Engineer: This site on a DinB family protein from Telluribacter mixes greasy side chains with charged ones, so a binder has to cover nonpolar surface without stranding charges away from water. Our starting design is a 63-residue minibinder with two helices.

The target sequence: MKTDYAVSDLIEEVTRAHVNILARVNDELERLTEVQKSWKPAADQWSIVECLAHLNLSNTYYIRQIQKKTDDARRVEVNPGDKRFSMSANGKLMLKVLDPASKMKIPAPLSARPRSNPDPNAVFERFNELENLFLELVPQTAKLDLEQEKVISPFVSWLKFRVGDVLLFLTAHTQRHVNQAFRVMQAPNFPLT

The starting binder: SKLEKKLRSLQEDLRDLKIGLSYTKGSKSMDPEDKKNLIKLIKEQMEETIEAMEEVIEEIKKQ

The predicted pose of the binder on its target:
């Protein structure tokens, strides 16, 4: 697990991952019918649209916190070329929980349940909006001190992350649930239309 | 110093992990297998943090 980066490499890796995620979602999931998007493999398993609705709900807080920090930092200049970033212990722990090889369910308060029967069109529209906003914000974070700027958990006020930690675990979290959405398409009874 | 600042940051990390461990152990709503695995991960991260602190302390002694 990589936990130390040149800031330029961190930004490039996060950007590339989200460009790929957004392309896959738009090319392969968005074109599905509303029946396919809302189909659940079992009563206690999420549909494609529920996976994305969860991401919309959980990622909004972090994206807005990063946006606020980049807006506030317009007068602070940081030279990103030679700067490094190392993850905090909380950030490293979060990545371990989100590791694709892990079978662990994401515990509350780290996870938010989607509403039942989310509207597919609204969910996909919001997902695109949030991902495009994040892609715009990621290069702007080069202006921040990624280690000193902190984001506090929305659920637990003593749990804090470095902004660089958030960039990395938001990526891992988004990839995890997009992969989950793709596994719904692979389910044996997934509708053809 | 840079080394002393790093040590204080690691001490803060360890404190935060101890709080997280206590919260996780006290959780009544978490699936028992997930709780066990998360406790293990927190303890492993605490060990890594302690090792990093020991390395910084050794570097301080060389000054």
């Amino acid at each position: 697990m990589k936990t130390d980066y040149a800031v330029s490499d961190l930004i490039e890796e996060v950007t590339r991952a989200h460009v790929n995620i957004l392309a896959r979602v738009n090319d392969e999931l968005e074109r599905l019918t509303e029946v396919q998007k809302s189909w659940k493999p079992a009563a206690d398993q999420w549909s494609i649209v529920e996976c994305l609705a969860h991401l919309n709900l959980s990622n909004t807080y972090y994206i807005r916190q990063i946006q606020k920090k980049t807006d506030d930092a317009r007068r602070v200049e940081v030279n990103p070329g030679d700067k490094r970033f190392s993850m905090s212990a909380n950030g490293k722990l979060m990545l371990k929980v989100l590791d694709p090889a892990s079978k662990m369910k994401i515990p509350a308060p780290l996870s938010a349940r989607p509403r039942s029967n989310p509207d597919p069109n609204a969910v996909f529209e919001r997902f695109n909006e949030l991902e495009n906003l994040f892609l715009e914000l990621v290069p702007q974070t080069a202006k921040l001190d990624l280690e000193q700027e902190k984001v506090i958990s929305p659920f637990v006020s003593w749990l804090k992350f470095r902004v660089g930690d958030v960039l990395l675990f938001l990526t891992a979290h988004t990839q995890r649930h997009v992969n989950q959405a793709f596994r719904v398409m692979q389910a044996p009874n997934f509708p053809l239309t | 110093s840079k080394l002393e600042k790093k040590l204080r940051s690691l001490q803060e990390d360890l404190r935060d992990l101890k709080i997280g461990l206590s919260y996780t152990k006290g959780s009544k709503s978490m699936d028992p297998e997930d709780k066990k695995n998360l406790i293990k991960l927190i303890k492993e991260q605490m060990e890594e943090t302690i090792e990093a602190m020991e390395e910084v302390i050794e570097e301080i002694k060389k000054q």

Analyst: All the structures and binding outcomes here are computed, not measured. The binder's first helix meets target Ala89, Trp158, Lys160 and Arg162, while its second lies along target Lys92, Leu93, Lys96 and Met104.

Engineer: Good or bad for binding: Glu12Gln in the binder?

Analyst: Good, by prediction, so this mutant becomes the parent sequence on which the next is built. Neither side chain at this first-helix position keeps a steady hold on the target. Elsewhere, binder Asp34 gains contact with target Lys105, and binder Leu41 with target Val97, but the local contacts don't explain the improvement.

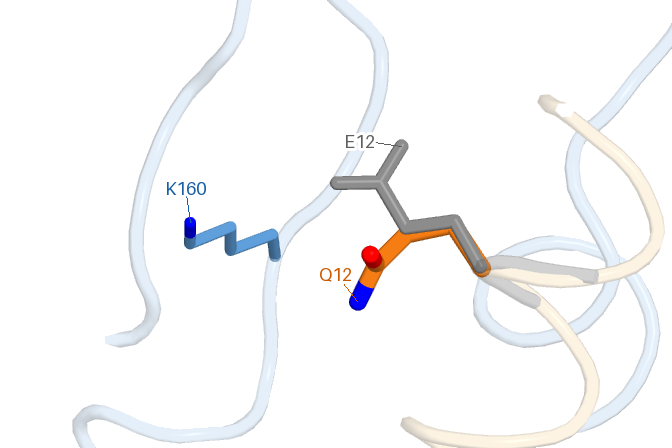
Glu12Gln, with the old side chain in gray, the new one in orange and target Lys160 in blue. Throughout, dashed lines are the polar contacts of just the one model drawn; only those that persist from model to model count as bonds in the text.

Engineer: How would binding shift if the binder took on Asp13Tyr?

Analyst: It is predicted to weaken greatly. Asp13, on the first helix, rests against target Ala89 and hydrogen-bonds to its backbone, whereas the mutant has no reliable placement. A bulky ring may be unable to reproduce that close polar fit.

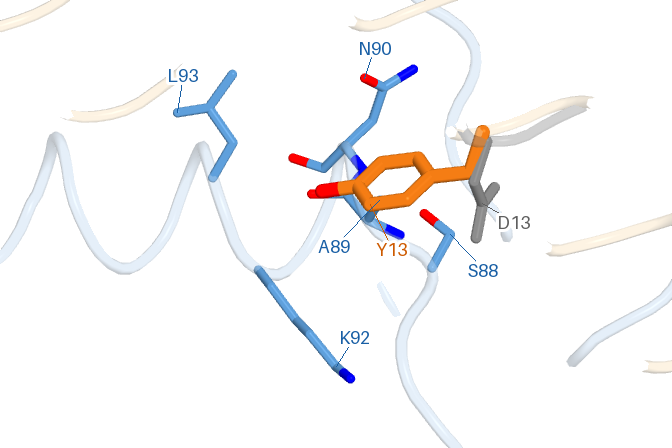
Asp13Tyr overlaid on the parent's pose, beside target Ser88, Ala89 and Asn90.

Engineer: What is the news for binding with Gly20Arg and Glu44Leu?

Analyst: Very bad news, in the prediction. Gly20 on the first helix only grazes target Trp158, and Glu44 on the second only grazes target Lys96. No convincing complex emerges for the mutant. Arginine may lack room where glycine sits, though either substitution could be responsible.

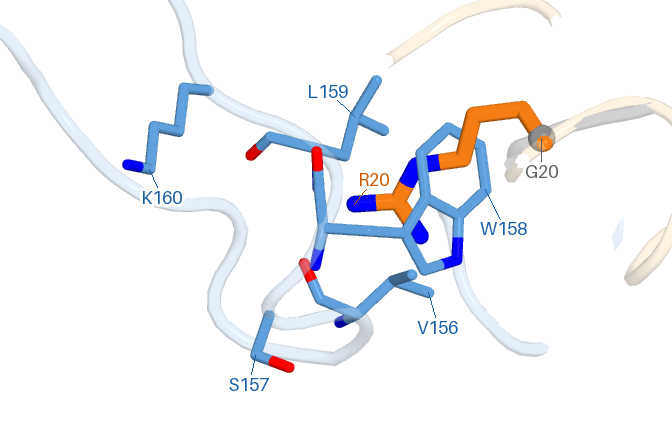
Gly20Arg overlaid on the parent's pose, near target Val156, Trp158 and Lys160.

Engineer: Are Ser9Met, Leu17Phe and Tyr23Leu likely to make the binder stickier?

Analyst: No, it is expected to be far less sticky. In the parent's first helix, Ser9 hydrogen-bonds to target Arg162, Leu17 touches target Ala89, and Tyr23 leans on target Trp158. The mutant's position is uncertain, and a lost hydroxyl, added bulk and a missing ring are all possible causes.

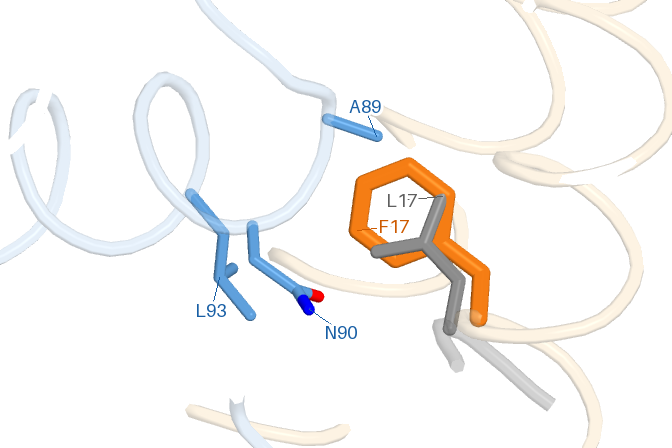
Leu17Phe with target Ala89, Asn90 and Leu93.

Engineer: Good or bad: Ile19Leu, Met30Ser and Glu44Asp?

Analyst: Bad, by a large predicted margin. Binder Ile19 sits against target Trp158, Met30 in the binder's loop against target Pro107, and binder Glu44 at the fringe of target Lys96. The mutant has no dependable bound arrangement. Reshaping or shrinking the nonpolar contacts may be costly, but the effects can't be separated.

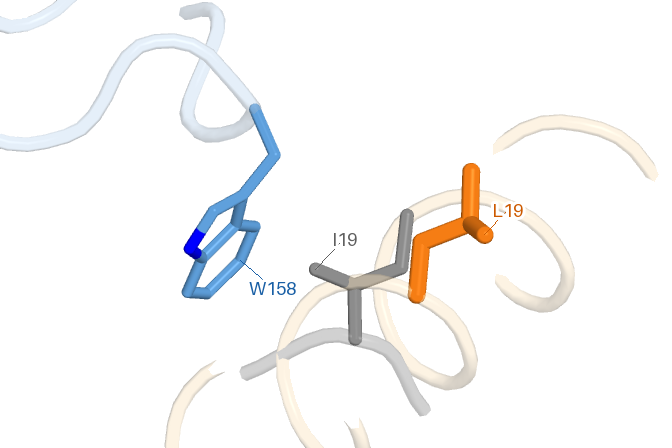
Ile19Leu beside target Trp158.

Engineer: How would binding shift with Leu38Met and Leu41Trp?

Analyst: Modelled binding weakens sharply. On the second helix, Leu38 contacts target Met104, and Leu41 contacts target Lys96 and Val97. Tryptophan might be too large to lie against that target helix, but without a credible structure for the mutant this remains a guess.

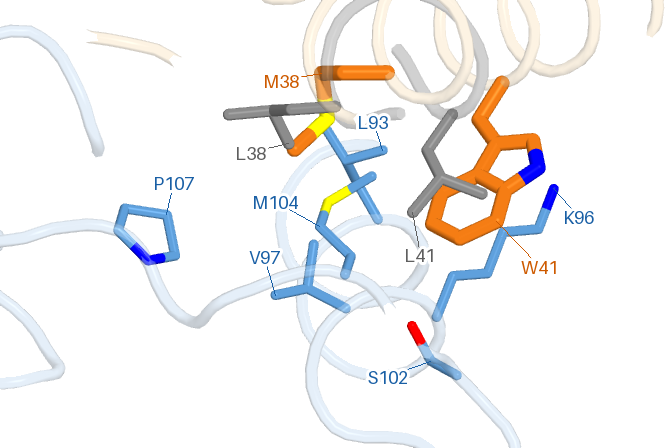
Leu38Met and Leu41Trp among target Leu93, Lys96, Val97 and Met104.

Engineer: Do Asp13Glu, Asn37Asp and Leu38Phe bring good or bad news?

Analyst: Very bad news for predicted binding. Binder Glu13 keeps the backbone bond to target Ala89 and adds contact with Ser88 and a salt bridge to Arg162. Binder Asp37 settles against target Met104, which asparagine only brushes. Binder Phe38 reaches beyond Met104 to target Leu93, Val97, Pro107, Leu110 and Trp158. Binder Met30 also gains target Pro109, while binder Asp34 loses Met104. These mostly richer contacts don't explain the decline, and no single substitution can be blamed.

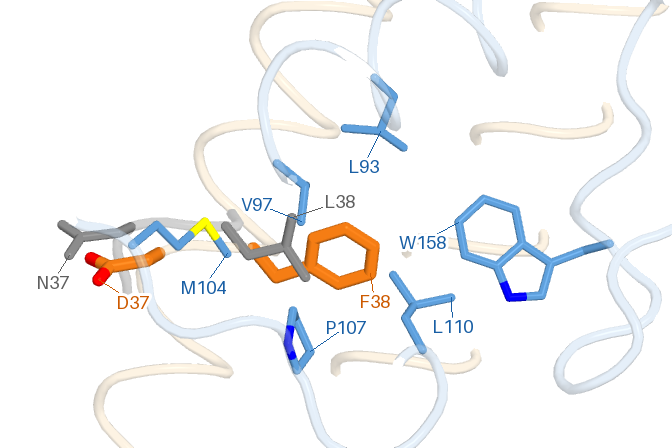
Leu38Phe and Asn37Asp with target Leu93, Val97, Met104, Pro107, Leu110 and Trp158.

Engineer: Are Tyr23Trp and Gln45Leu likely to make the binder stickier?

Analyst: Yes, it is predicted to be stickier, and both join Gln12 in the parent sequence. Binder Trp23 keeps tyrosine's contact with target Trp158 and extends to Pro109 and Val156. On the second helix, Gln45 lies against target Ala89 and Lys92, whereas Leu45 meets Lys92, Leu93 and Lys96. Lysine has a hydrocarbon stem beneath its charge, so it can suit a leucine neighbour.

Binder Leu38 and Leu41 also gain target Leu93, and binder Asp13 gains Ser88, while some contacts with target Met104 and Lys105 disappear. Better nonpolar burial plausibly helps, though the credit belongs to the pair.

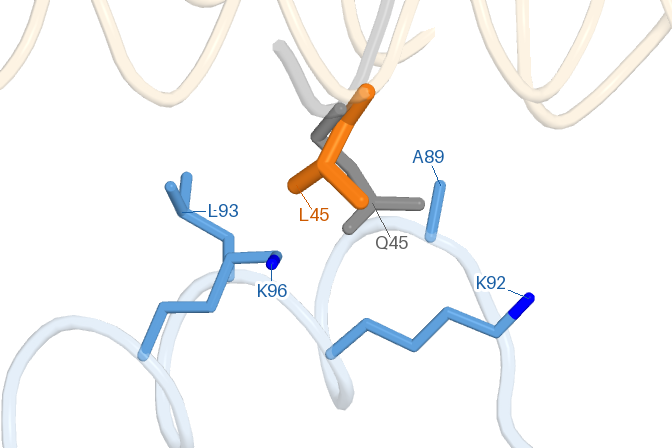
Gln45Leu with target Ala89, Lys92, Leu93 and Lys96.

Engineer: Good or bad for binding: Lys5Arg, Ser9Asn and Leu38Phe?

Analyst: Good, as computed, and all three enter the parent sequence. On the first helix, Lys5 hardly reaches target Gln148, but Arg5 rests on it and forms salt bridges with target Asp145 and Glu147. Binder Asn9 hydrogen-bonds to Gln148 instead of target Arg162, which it still touches. Binder Phe38 expands leucine's contact with target Leu93 to include Val97, Met104, Pro107, Leu110 and Trp158. Binder Asp13 gains a salt bridge to Arg162, and Trp23 reaches Leu110.

The earlier setback involving Phe38 therefore probably reflects its companion substitutions or its different parent.

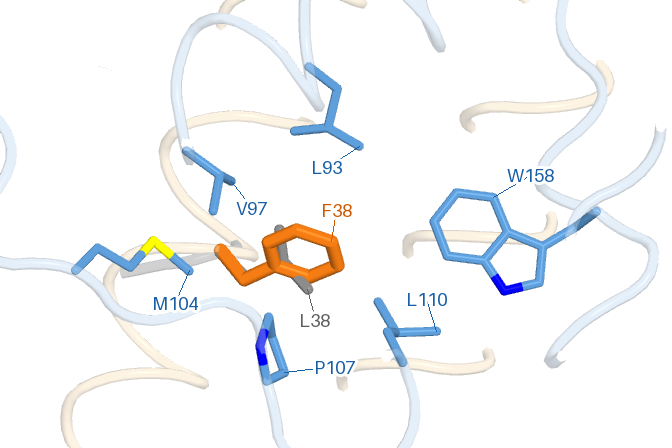
Leu38Phe among target Leu93, Val97, Met104, Pro107, Leu110 and Trp158.

Engineer: How would binding shift if the binder took on Met30Gln and Leu45Glu?

Analyst: It is expected to weaken greatly. Binder Gln30 loses methionine's contact with target Pro107, and binder Trp23 loses target Leu110. Binder Glu45 forms salt bridges with target Lys92 and Lys96 and touches Ala89, but gives up Leu93. Charge pairing may not repay the nonpolar packing lost across these positions, since charged groups are already well accommodated by water.

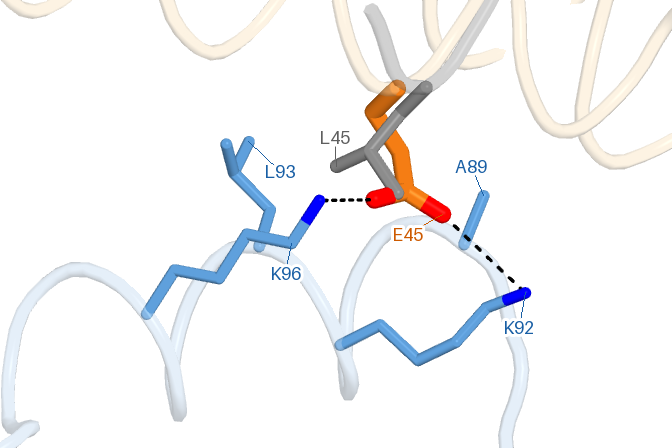
Leu45Glu beside target Ala89, Lys92, Leu93 and Lys96.

Engineer: What kind of news is Phe38Gln for binding?

Analyst: Bad news, according to the prediction. Binder Gln38 retains only target Met104 from the ring's hydrophobic surroundings. Binder Trp23 also loses target Pro109 and Leu110, and binder Arg5 loses target Gln148. This substitution stands alone, so it supports phenylalanine here, probably because the ring fills a greasy pocket and steadies other contacts.

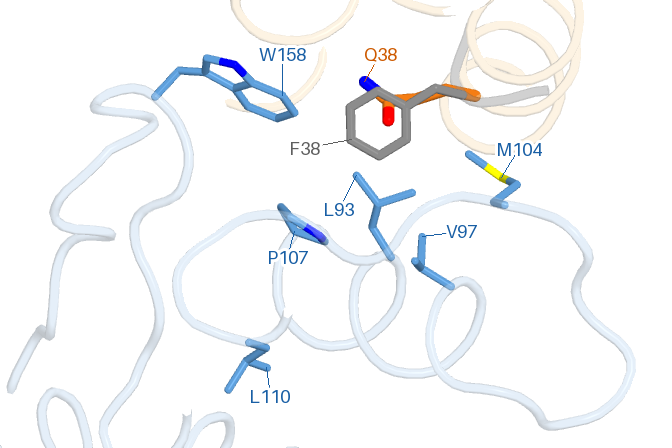
Phe38Gln with target Leu93, Val97, Met104, Pro107, Leu110 and Trp158.

Engineer: Is Thr49Phe likely to make the binder stickier?

Analyst: No, far less sticky in the model. Thr49, on the second helix, just skims target Ala89, and the mutant cannot be placed with confidence. A light contact need not mean spare room, and the ring may crowd the target.

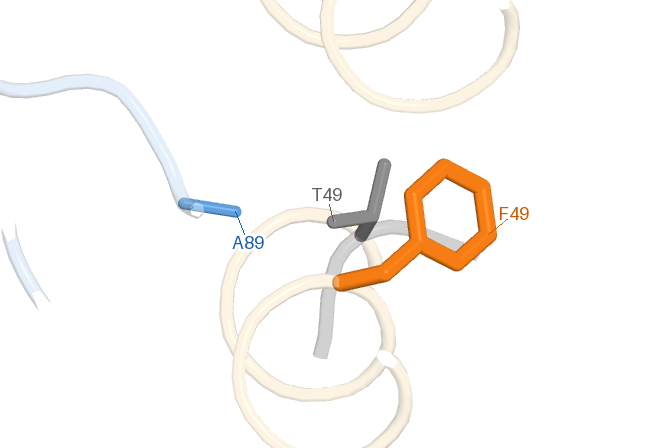
Thr49Phe near target Ala89.

Engineer: Good or bad: Leu17Gln, Phe38Ser and Leu41Ala?

Analyst: Very bad, by prediction. In the parent, Leu17 covers target Ala89, Phe38 occupies the pocket, and Leu41 lies against target Leu93 and Lys96. All become smaller or more polar, and no trustworthy complex results. The combined loss of hydrophobic surface is the likely reason.

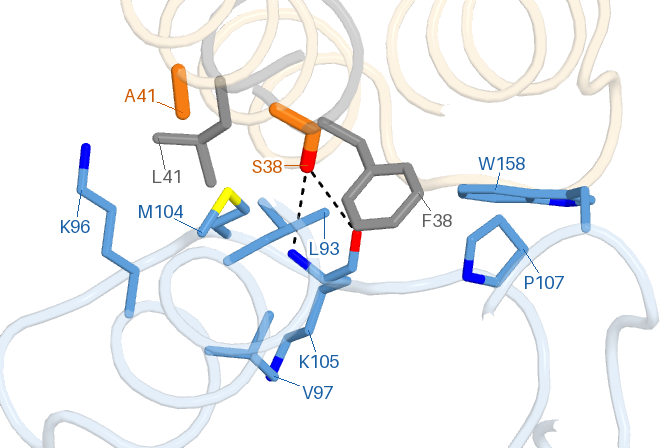
Phe38Ser and Leu41Ala with target Leu93, Lys96, Val97, Met104 and Trp158.

Engineer: How would binding shift with Arg5Gln, Asp13Phe and Leu41Gly?

Analyst: Computed binding falls steeply. The binder loses the charges that pair Arg5 with target Asp145 and Glu147, and Asp13 with target Arg162. Glycine also removes the side chain facing target Leu93 and Lys96, and tends to loosen helices. Any of these could matter, as the mutant's placement is unresolved.

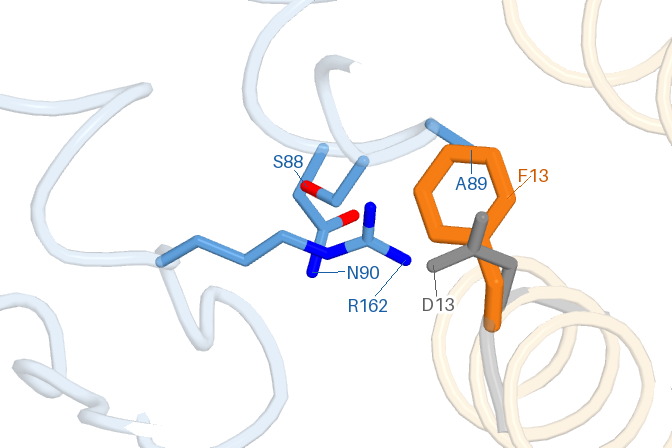
Asp13Phe overlaid on the parent's pose, with target Ser88, Ala89, Asn90 and Arg162.

Engineer: Are Gln12Arg and Leu17Phe good or bad news?

Analyst: Very bad news for modelled binding. Binder Gln12 has no lasting target contact, Leu17 touches target Ala89, and the mutant finds no clear docking position. Arginine might be repelled by target Lys160, or phenylalanine might crowd Ala89. Both mutants containing Leu17Phe fare very poorly, but neither isolates it.

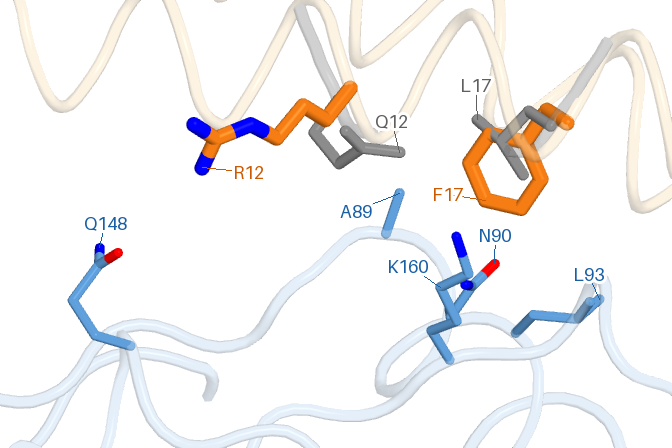
Leu17Phe and Gln12Arg near target Ala89, Leu93, Gln148 and Lys160.

Engineer: Which design comes out best overall?

Analyst: The one carrying Lys5Arg, Ser9Asn, Glu12Gln, Tyr23Trp, Leu38Phe and Gln45Leu. It is predicted to bind far better than the starting design, with a confidently modelled interface.

Its sequence: SKLERKLRNLQQDLRDLKIGLSWTKGSKSMDPEDKKNFIKLIKELMEETIEAMEEVIEEIKKQ

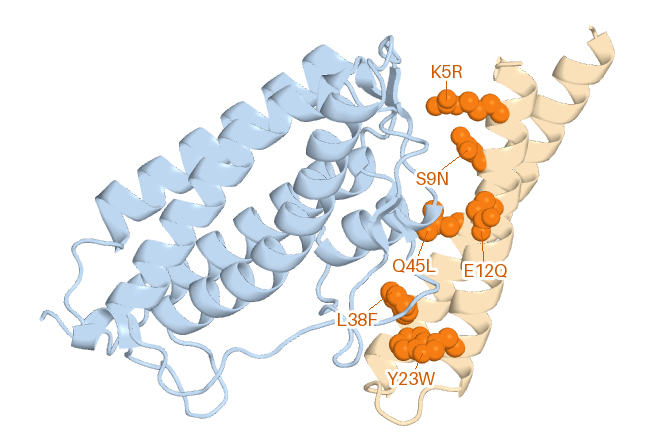
The final complex, with the target in pale blue, the binder in pale orange and side chains that differ from the start as orange spheres.

Engineer: What does this target want from a binder?

Analyst: The predictions favor a hydrophobic core of contacts with polar anchors beside it. On the binder, aromatic Phe38 fills the pocket between target Leu93, Pro107 and Trp158, and Trp23 covers the adjoining surface. Aliphatic side chains at binder positions 41, 42 and 45 surround target Leu93, while binder Leu17, Ile19 and Met30 meet target Ala89, Trp158 and Pro107 respectively.

The favored anchors are binder Arg5 for target Asp145 and Glu147, Asn9 for target Gln148, and a compact Asp13 for target Arg162 and the Ala89 backbone. Glutamine is preferred to glutamate at binder position 12. Only positions 12, 13, 38 and 49 are changed alone, so the other preferences are less certain.

The predictions argue against aromatic rings at binder positions 13 and 49 and, more tentatively, extra bulk at 17, 20 and 41. They also disfavor trading nonpolar contacts for polar ones, even when new salt bridges appear.